Editing a minibinder against a gammaproteobacterial cupin

The target is a cupin from Gammaproteobacteria, possibly one domain of the full protein: MSKITVPSVTSDGNNPSYFSEKVIELEGTPERMLSAQQQAENFRLRTSEPGYFSDWHTAGDPTLLVVLSGVVEIELRDSSKKVFSKGHMFVAEDYMDEETVTDEQHGHRARVLGFEPLHVLHLKLSVRT

The starting design is a 67-residue helical minibinder: SSPADRVVEFIVSVAAKEQELEPFAFLADYTEKELEMVLDALIKQHGDNPDVQFVIERLRMLIKEKQ

Predicted structure:
């Protein structure tokens, strides 16, 4: 039995976004270990120039981000930060309940760090209703 | 602000909360020139900050490895 741990940015809709993890179990033989099949809606490829900054926002729809090159920084409201670079991935799935309205305590900021462009696969996992 | 300044901002913010090198592993992928720019900016702006001294030493080691 084997596992992959994927970092996440998540929330419960009412409280500030926080870093967490998703554990994906793999099954099979050492030559061929697979997770269960995962549904997805669509994907898009993204590039962003060095210094690109996306101010406070939530993911909205849960999205798997796979970093192909470059470095992205994710910052939370408590000023905690994580970076993701080539070969790493994370799930962005934080959201704000629209009935709580104001967003001063929700979301994350994203910034391209360093000297090279960011190249990311955005895989939308689902659509929130 | 410059790319080096943004990396310095990340270093200072994280180092204030934890003294682990793992968050800075991405620095190993920078070129010698890029590492020198980050190191120079970090020393100039925060050279007397005890929280970042371990990152300063890591940057010096990475620069030597690229030489």
């Amino acid at each position: 039995m084997s596992k992959i741990t994927v970092p996440s940015v998540t929330s419960d809709g009412n409280n500030p976004s926080y870093f967490s993890e998703k554990v994906i179990e793999l099954e099979g033989t050492p030559e061929r270990m697979l997770s269960a099949q995962q549904q997805a809606e669509n994907f898009r490829l993204r590039t962003s120039e060095p210094g690109y900054f996306s101010d406070w926002h939530t993911a909205g729809d849960p999205t798997l981000l796979v970093v192909l090159s470059g470095v992205v920084e994710i910052e939370l409201r408590d000023s905690s930060k994580k970076v993701f670079s080539k070969g790493h991935m994370f799930v962005a799935e934080d959201y704000m309940d629209e009935e709580t309205v104001t967003d001063e305590q929700h979301g994350h900021r994203a910034r391209v760090l360093g000297f090279e462009p960011l190249h990311v696969l955005h895989l939308k996992l689902s659509v929130r209703t | 602000s410059s790319p080096a300044d943004r990396v310095v901002e990340f270093i200072v913010s994280v180092a204030a909360k934890e003294q682990e090198l793992e968050p800075f592993a991405f620095l190993a992928d920078y070129t010698e020139k890029e590492l020198e720019m980050v190191l120079d900016a970090l020393i100039k702006q925060h050279g007397d900050n005890p929280d970042v001294q371990f990152v300063i030493e890591r940057l010096r080691m990475l620069i030597k490895e690229k030489q």

The site combines a strand surface, including target V71, E73, K81 and V83, with a loop carrying target L113, G114 and F115. Target G51 and R111 lie at one edge, D78 and S79 at another. The binder approaches with three helices and the loop between helices 2 and 3. All structures and changes in binding here are computed by a model that rates predicted interfaces, and none is measured. Each variant is made from, and compared with, the best design so far, called the incumbent.

1. The edit is V38→D, in binder helix 3, where the valine rests against target F115. Predicted affinity is far lower, and the model cannot place the variant with confidence. Aspartate probably pays heavily for shedding water beside a phenyl ring that offers its charge no partner. V38 stays.

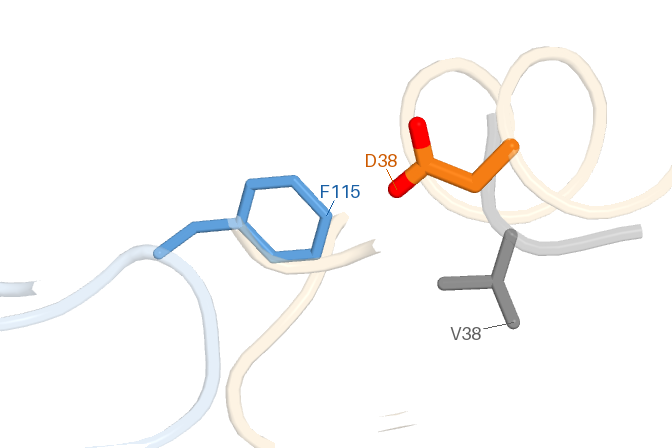
V38→D near target F115, with the variant laid onto the earlier design's pose; in close-ups the old side chain is gray, the new one orange and target residues blue. These views use one predicted model apiece and draw its polar contacts as dashes; the text goes by what most predictions agree on, which may be fewer bonds.

2. V7→Y replaces a helix 1 valine that only grazes target G114. The variant ranks far lower and has no reliable pose. A light contact need not mean spare room: the likely problem is that a tyrosine ring is too large for the space between this helix and the target loop.

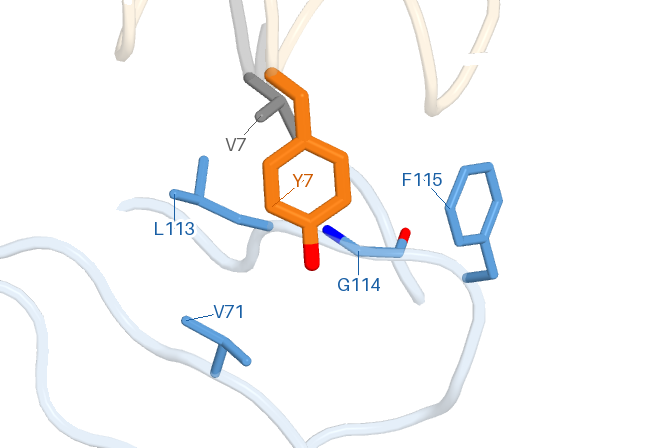
V7→Y with target V71, L113, G114 and F115.

3. F10→Y adds a hydroxyl to a helix 1 ring that lies across target E73, K81, K82, V83 and L113. The modelled interface improves, and this variant becomes the incumbent. Y10 keeps all those neighbours except K82. Tyrosine plausibly suits a mixed patch, with its ring on V83 and L113 and its polar tip tolerated near E73 and K81, although no new hydrogen bond appears.

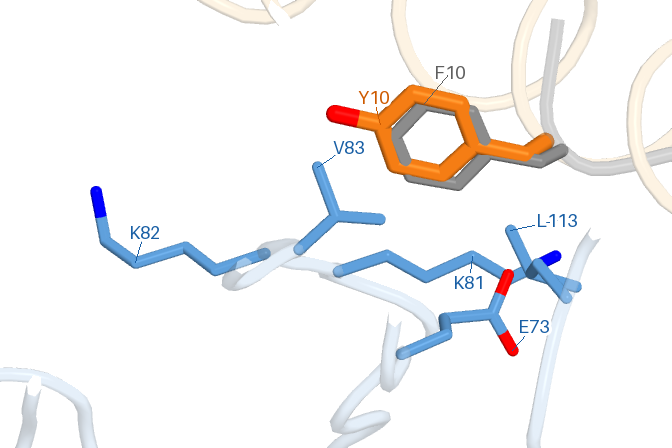
F10→Y with target E73, K81, K82, V83 and L113.

4. In helix 2, F26→L changes the residue covering target V71 and V83. The result is a large predicted loss, with no dependable binding geometry. Leucine is still hydrophobic, but it is shorter and lacks a flat face, so it probably cannot cover the two valines as the ring does. F26 is retained.

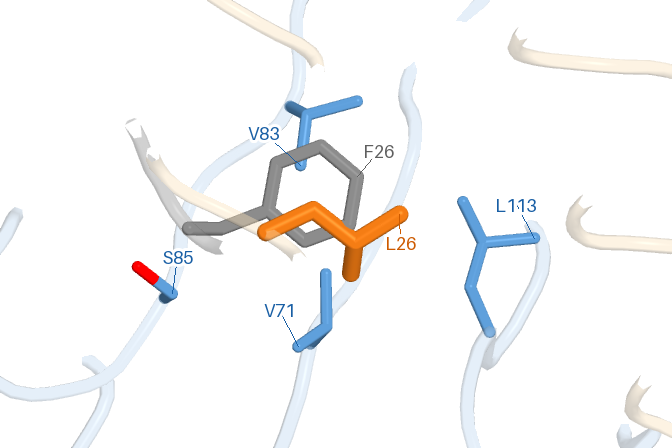
F26→L with target V71, V83, S85 and L113.

5. V14→L lengthens a helix 1 side chain that just reaches target K81. Predicted affinity is much lower. L14 does sit more fully against K81, but binder K17 loses its hydrogen bond to the backbone of target D78. The extra bulk may displace this end of the helix, so a closer local contact comes at a cost to the overall fit.

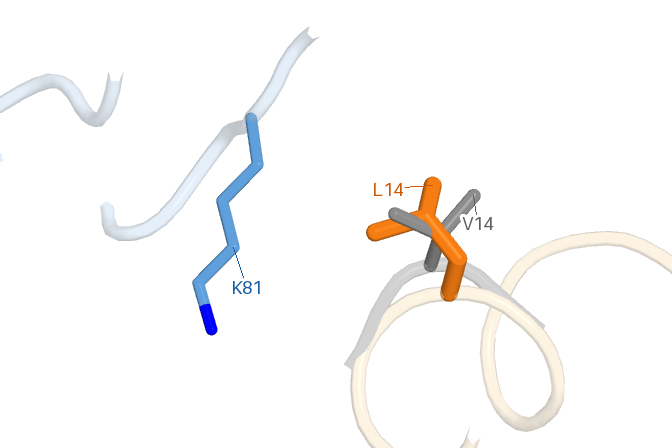
V14→L with target K81.

6. P23→I alters a binder loop residue that makes only glancing contact with target V83. The variant ranks far lower, and its placement is uncertain. So faint a contact does not explain the result. Proline restricts the backbone, and here it may shape the approach to helix 2 and thereby position F26. The proline stays.

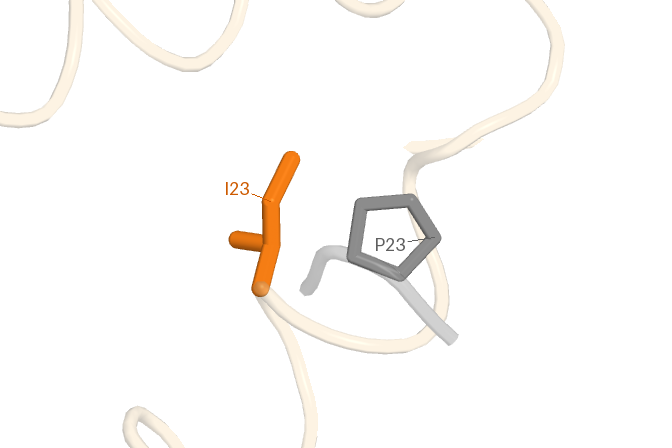
P23→I, with the variant laid onto the earlier design's pose and no target residue close enough to be drawn.

7. P3→T comes at the start of helix 1, where the proline sits against target G114 and F115. This is a predicted gain, and T3 is carried forward. Threonine keeps the F115 contact, while binder R6 gains hydrogen bonds to the backbone of target G51, Y52 and V112. Removing the proline may let the first turn settle differently against the target, though the contacts cannot tell us whether the R6 bonds cause the gain.

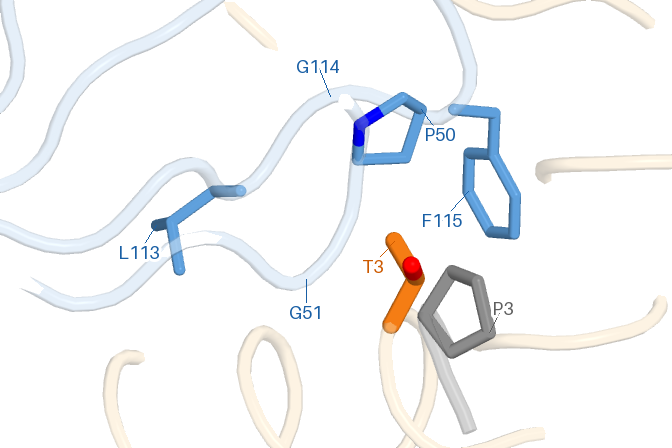
P3→T with target P50, G51, L113, G114 and F115.

8. E34→Q neutralizes a helix 3 glutamate that leans on target F115 and lies near the like charge of target E116. The modelled interface deteriorates. Q34 still meets F115, but binder R6 loses its bonds to the target backbone. Removing a possible repulsion evidently brings no net benefit here, and the local contacts do not explain the loss. E34 remains.

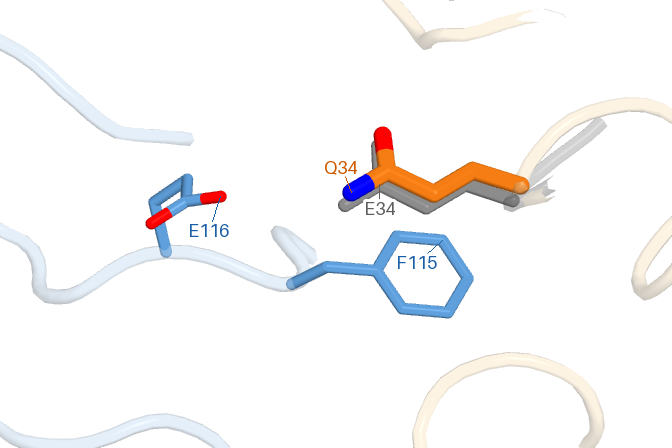
E34→Q with target F115 and E116.

9. R6→L replaces the helix 1 arginine that touches target G51 and hydrogen-bonds to the backbone of G51, Y52 and V112. Predicted affinity is essentially unchanged. L6 only brushes G51, V112 and L113. The bonds therefore seem to add little on balance, perhaps because arginine must give up water and approach the positive target R111 to make them. The incumbent keeps R6.

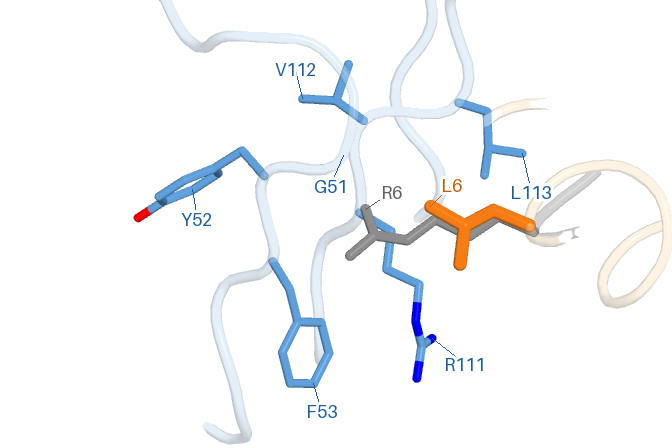
R6→L with target G51, Y52, F53, R111, V112 and L113.

10. E34→W puts a large aromatic in place of the glutamate lying against target F115. The variant ranks much lower, and the model settles on no trustworthy pose. Although two rings can stack favorably, an indole is probably too bulky for a space that accommodates a slim, flexible side chain.

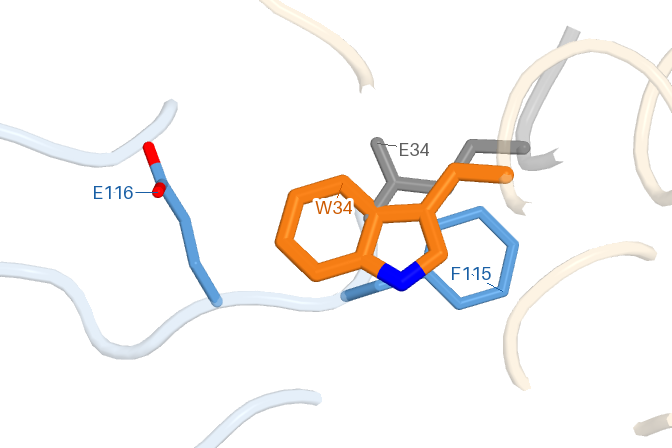
E34→W with target F115 and E116.

11. Y10→R changes the residue spanning target E73, K81, V83 and L113. A large predicted loss follows, with no convincing placement of the binder. Arginine could in principle pair with E73, but it would also bring positive charge near K81 and take the ring away from V83 and L113. Those costs probably dominate.

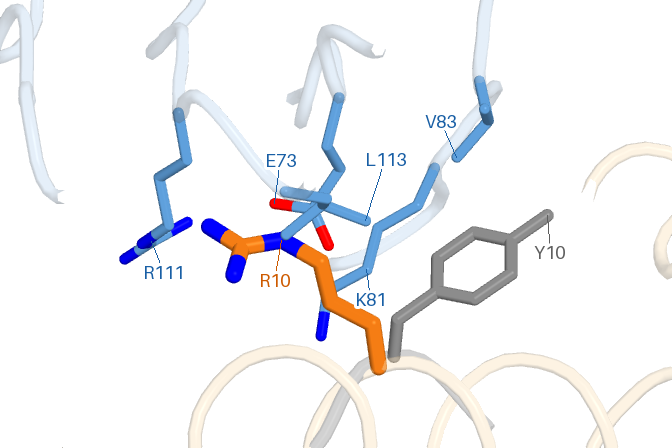
Y10→R with target E73, K81, V83, R111 and L113, the variant laid onto the earlier design's pose.

12. S13→N enlarges a helix 1 serine that, in the incumbent, both touches and hydrogen-bonds to target K81. Predicted affinity is lower. N13 stays against K81 but bonds to the backbone of target S79 instead, and binder R6 loses its contact with G51 and its bonds to G51 and Y52. The longer side chain may nudge the helix out of its preferred position. S13 is kept.

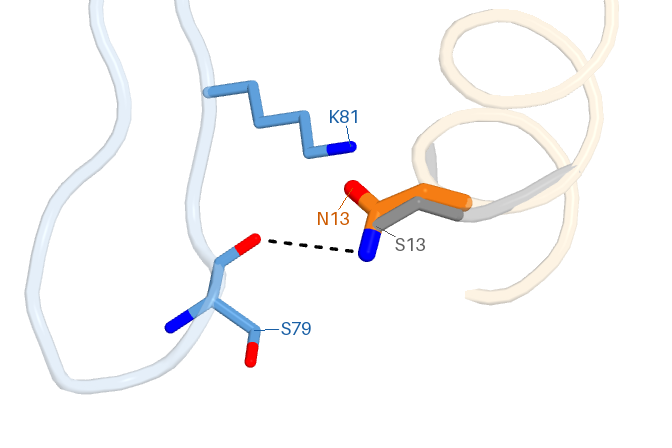
S13→N with target S79 and K81.

13. Y10→W tries a larger ring where tyrosine covers target E73, K81, V83 and L113. The variant ranks far lower and cannot be docked with any certainty. Taken with the phenylalanine and arginine results, this suggests that the patch fits a single six-membered ring and that aromatic character alone is insufficient. Y10 stays.

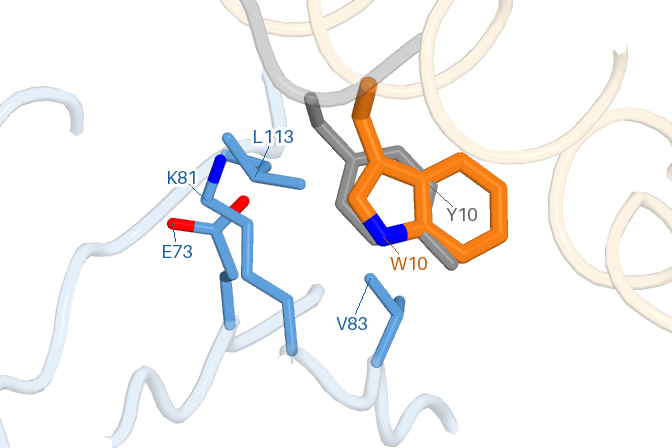
Y10→W with target E73, K81, V83 and L113.

14. V7→T swaps a methyl for a hydroxyl on a valine that now rests on target L113. The ranking hardly moves. T7 touches L113 more lightly, binder K17 and Y30 pick up contacts with target S79 and G114 respectively, and R6 loses its backbone bonds. Since threonine is tolerated and tyrosine is not, size appears to matter more than polarity here. The incumbent retains V7.

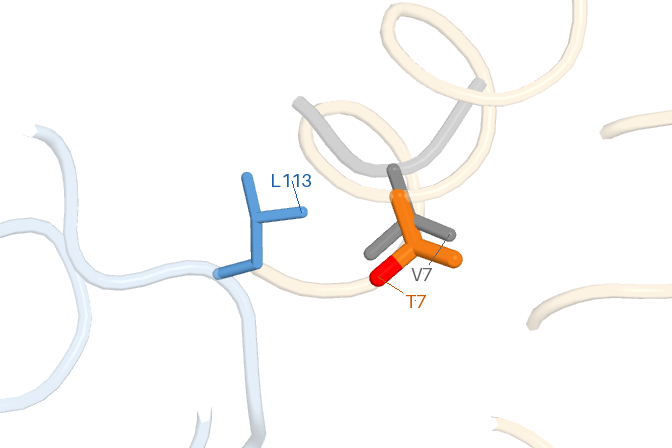
V7→T with target L113.

15. Y30→F removes the hydroxyl from a binder loop residue that lies on target F115 and hydrogen-bonds to the backbone of target L113. The variant ranks higher and takes over as incumbent. F30 lies against both G114 and F115, while the L113 bond and the backbone bonds of binder R6 are gone. A plain ring may nestle closer to the glycine and avoid the cost of burying a hydroxyl, which would outweigh the lost bonds.

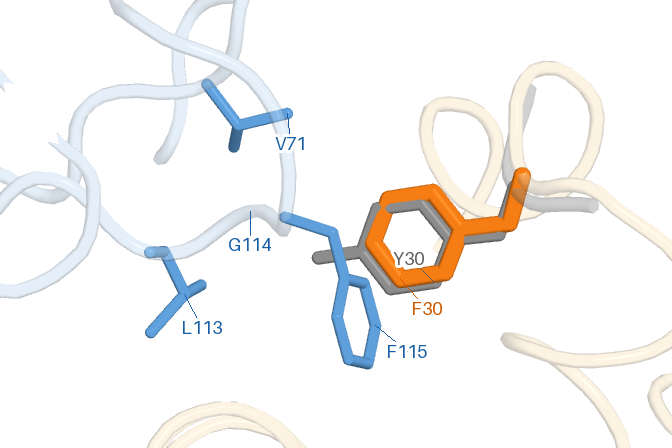
Y30→F with target V71, L113, G114 and F115.

16. E34→Q is tried again, now alongside F30, with the glutamate still against target F115. This time predicted affinity is about level. Q34 keeps the F115 contact, and nothing else changes noticeably. The R6 bonds that accompanied the earlier comparison are already absent, though their own value is doubtful. The effect of this edit seems to depend on its background, and in neither case does it help, so E34 stays.

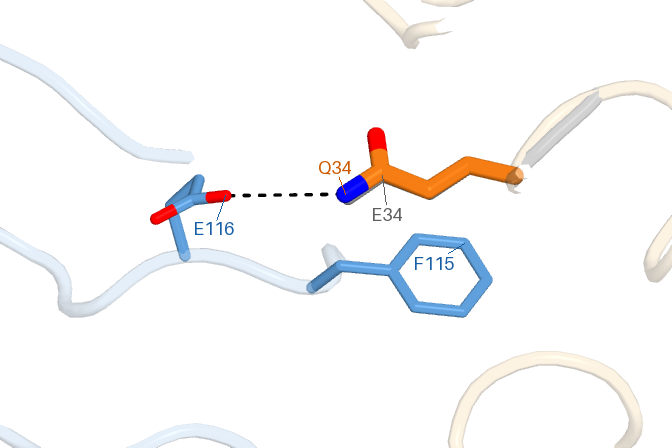
E34→Q with target F115 and E116.

17. F30→I substitutes a branched aliphatic side chain for the ring on target G114 and F115. The modelled interface deteriorates sharply. I30 still reaches F115 but no longer meets G114. Glycine leaves the backbone exposed, and a flat ring can probably cover that surface in a way isoleucine cannot. F30 is retained.

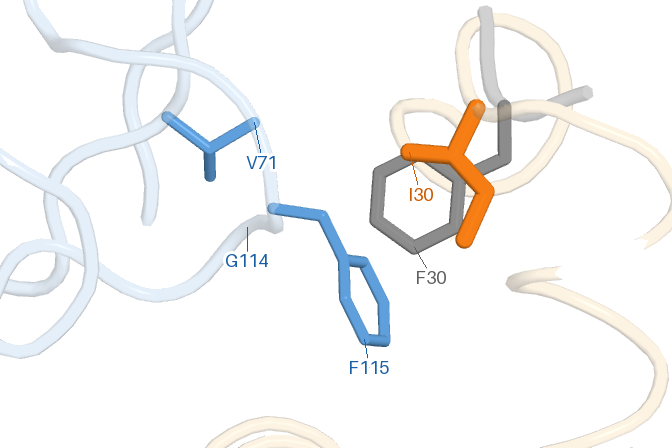
F30→I with target V71, G114 and F115.

18. E34→T shortens the helix 3 side chain that contacts target F115. Predicted affinity is far lower, and the pose is no longer well defined. Glutamine is tolerated in this background, so the missing charge is an unlikely cause. Threonine has less reach and branches at its beta carbon, which tends to suit helices poorly.

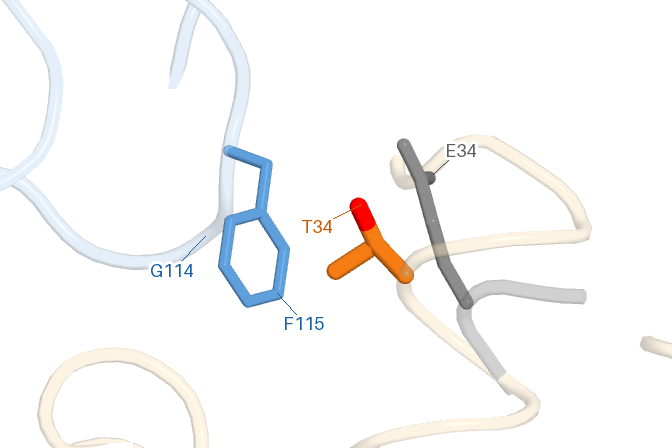
E34→T with target G114 and F115.

19. E34→V puts a small hydrophobic residue where the glutamate meets target F115. The variant ranks much lower, with no credible pose. Valine shares threonine's shape, so their similar outcomes point toward length or branching rather than polarity. E34 remains in place.

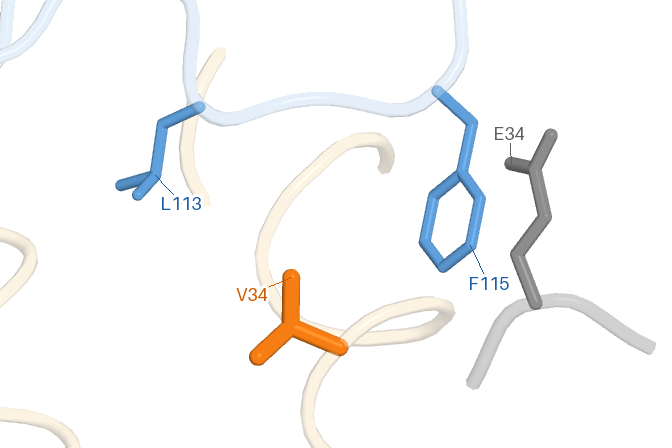
E34→V with target L113 and F115, the variant laid onto the earlier design's pose.

The best design overall carries P3→T, F10→Y and Y30→F. It ranks far higher than the starting design, and its interface is predicted with confidence.

Its sequence is: SSTADRVVEYIVSVAAKEQELEPFAFLADFTEKELEMVLDALIKQHGDNPDVQFVIERLRMLIKEKQ

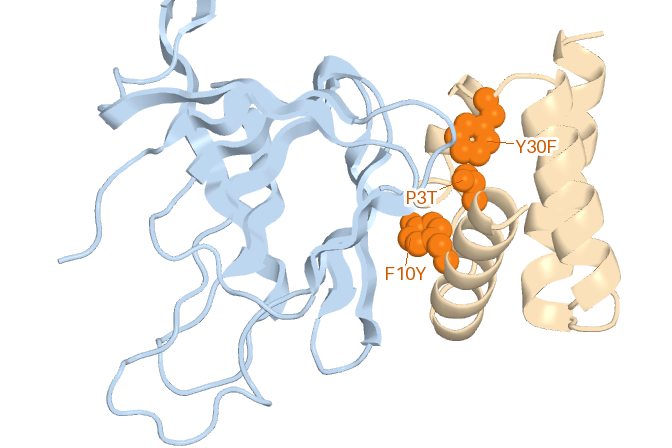
The whole final complex, with the target pale blue, the binder pale orange and the side chains that differ from the start shown as orange spheres.

For this target, the predictions favor a binder with three well-fitted aromatic rings. Binder position 10 does best with tyrosine, over the mixed patch of target E73, K81, V83 and L113, and tolerates neither tryptophan nor arginine. Position 26 needs phenylalanine rather than leucine, over target V71, V83 and L113. Position 30 does best with phenylalanine, against target G114 and F115. A hydroxyl thus helps on the ring with charged neighbours and is better omitted beside the nonpolar loop.

Target F115 is the other focus, surrounded by binder T3, F30, E34, M37 and V38. The predictions favor threonine over proline at 3, valine over aspartate at 38, and a long, unbranched side chain at 34, where glutamate is the safest choice and tryptophan, threonine and valine all fare badly. M37 is untested.

Along helix 1, the modelled interface prefers compact residues: valine or threonine at 7, serine at 13 beside target K81, and valine at 14. Proline at 23 is worth keeping despite its minimal contact. Avoid adding bulk just because a residue touches the target lightly, and give little weight to hydrogen bonds for their own sake, since those of binder R6 and Y30 can be lost with no net predicted penalty.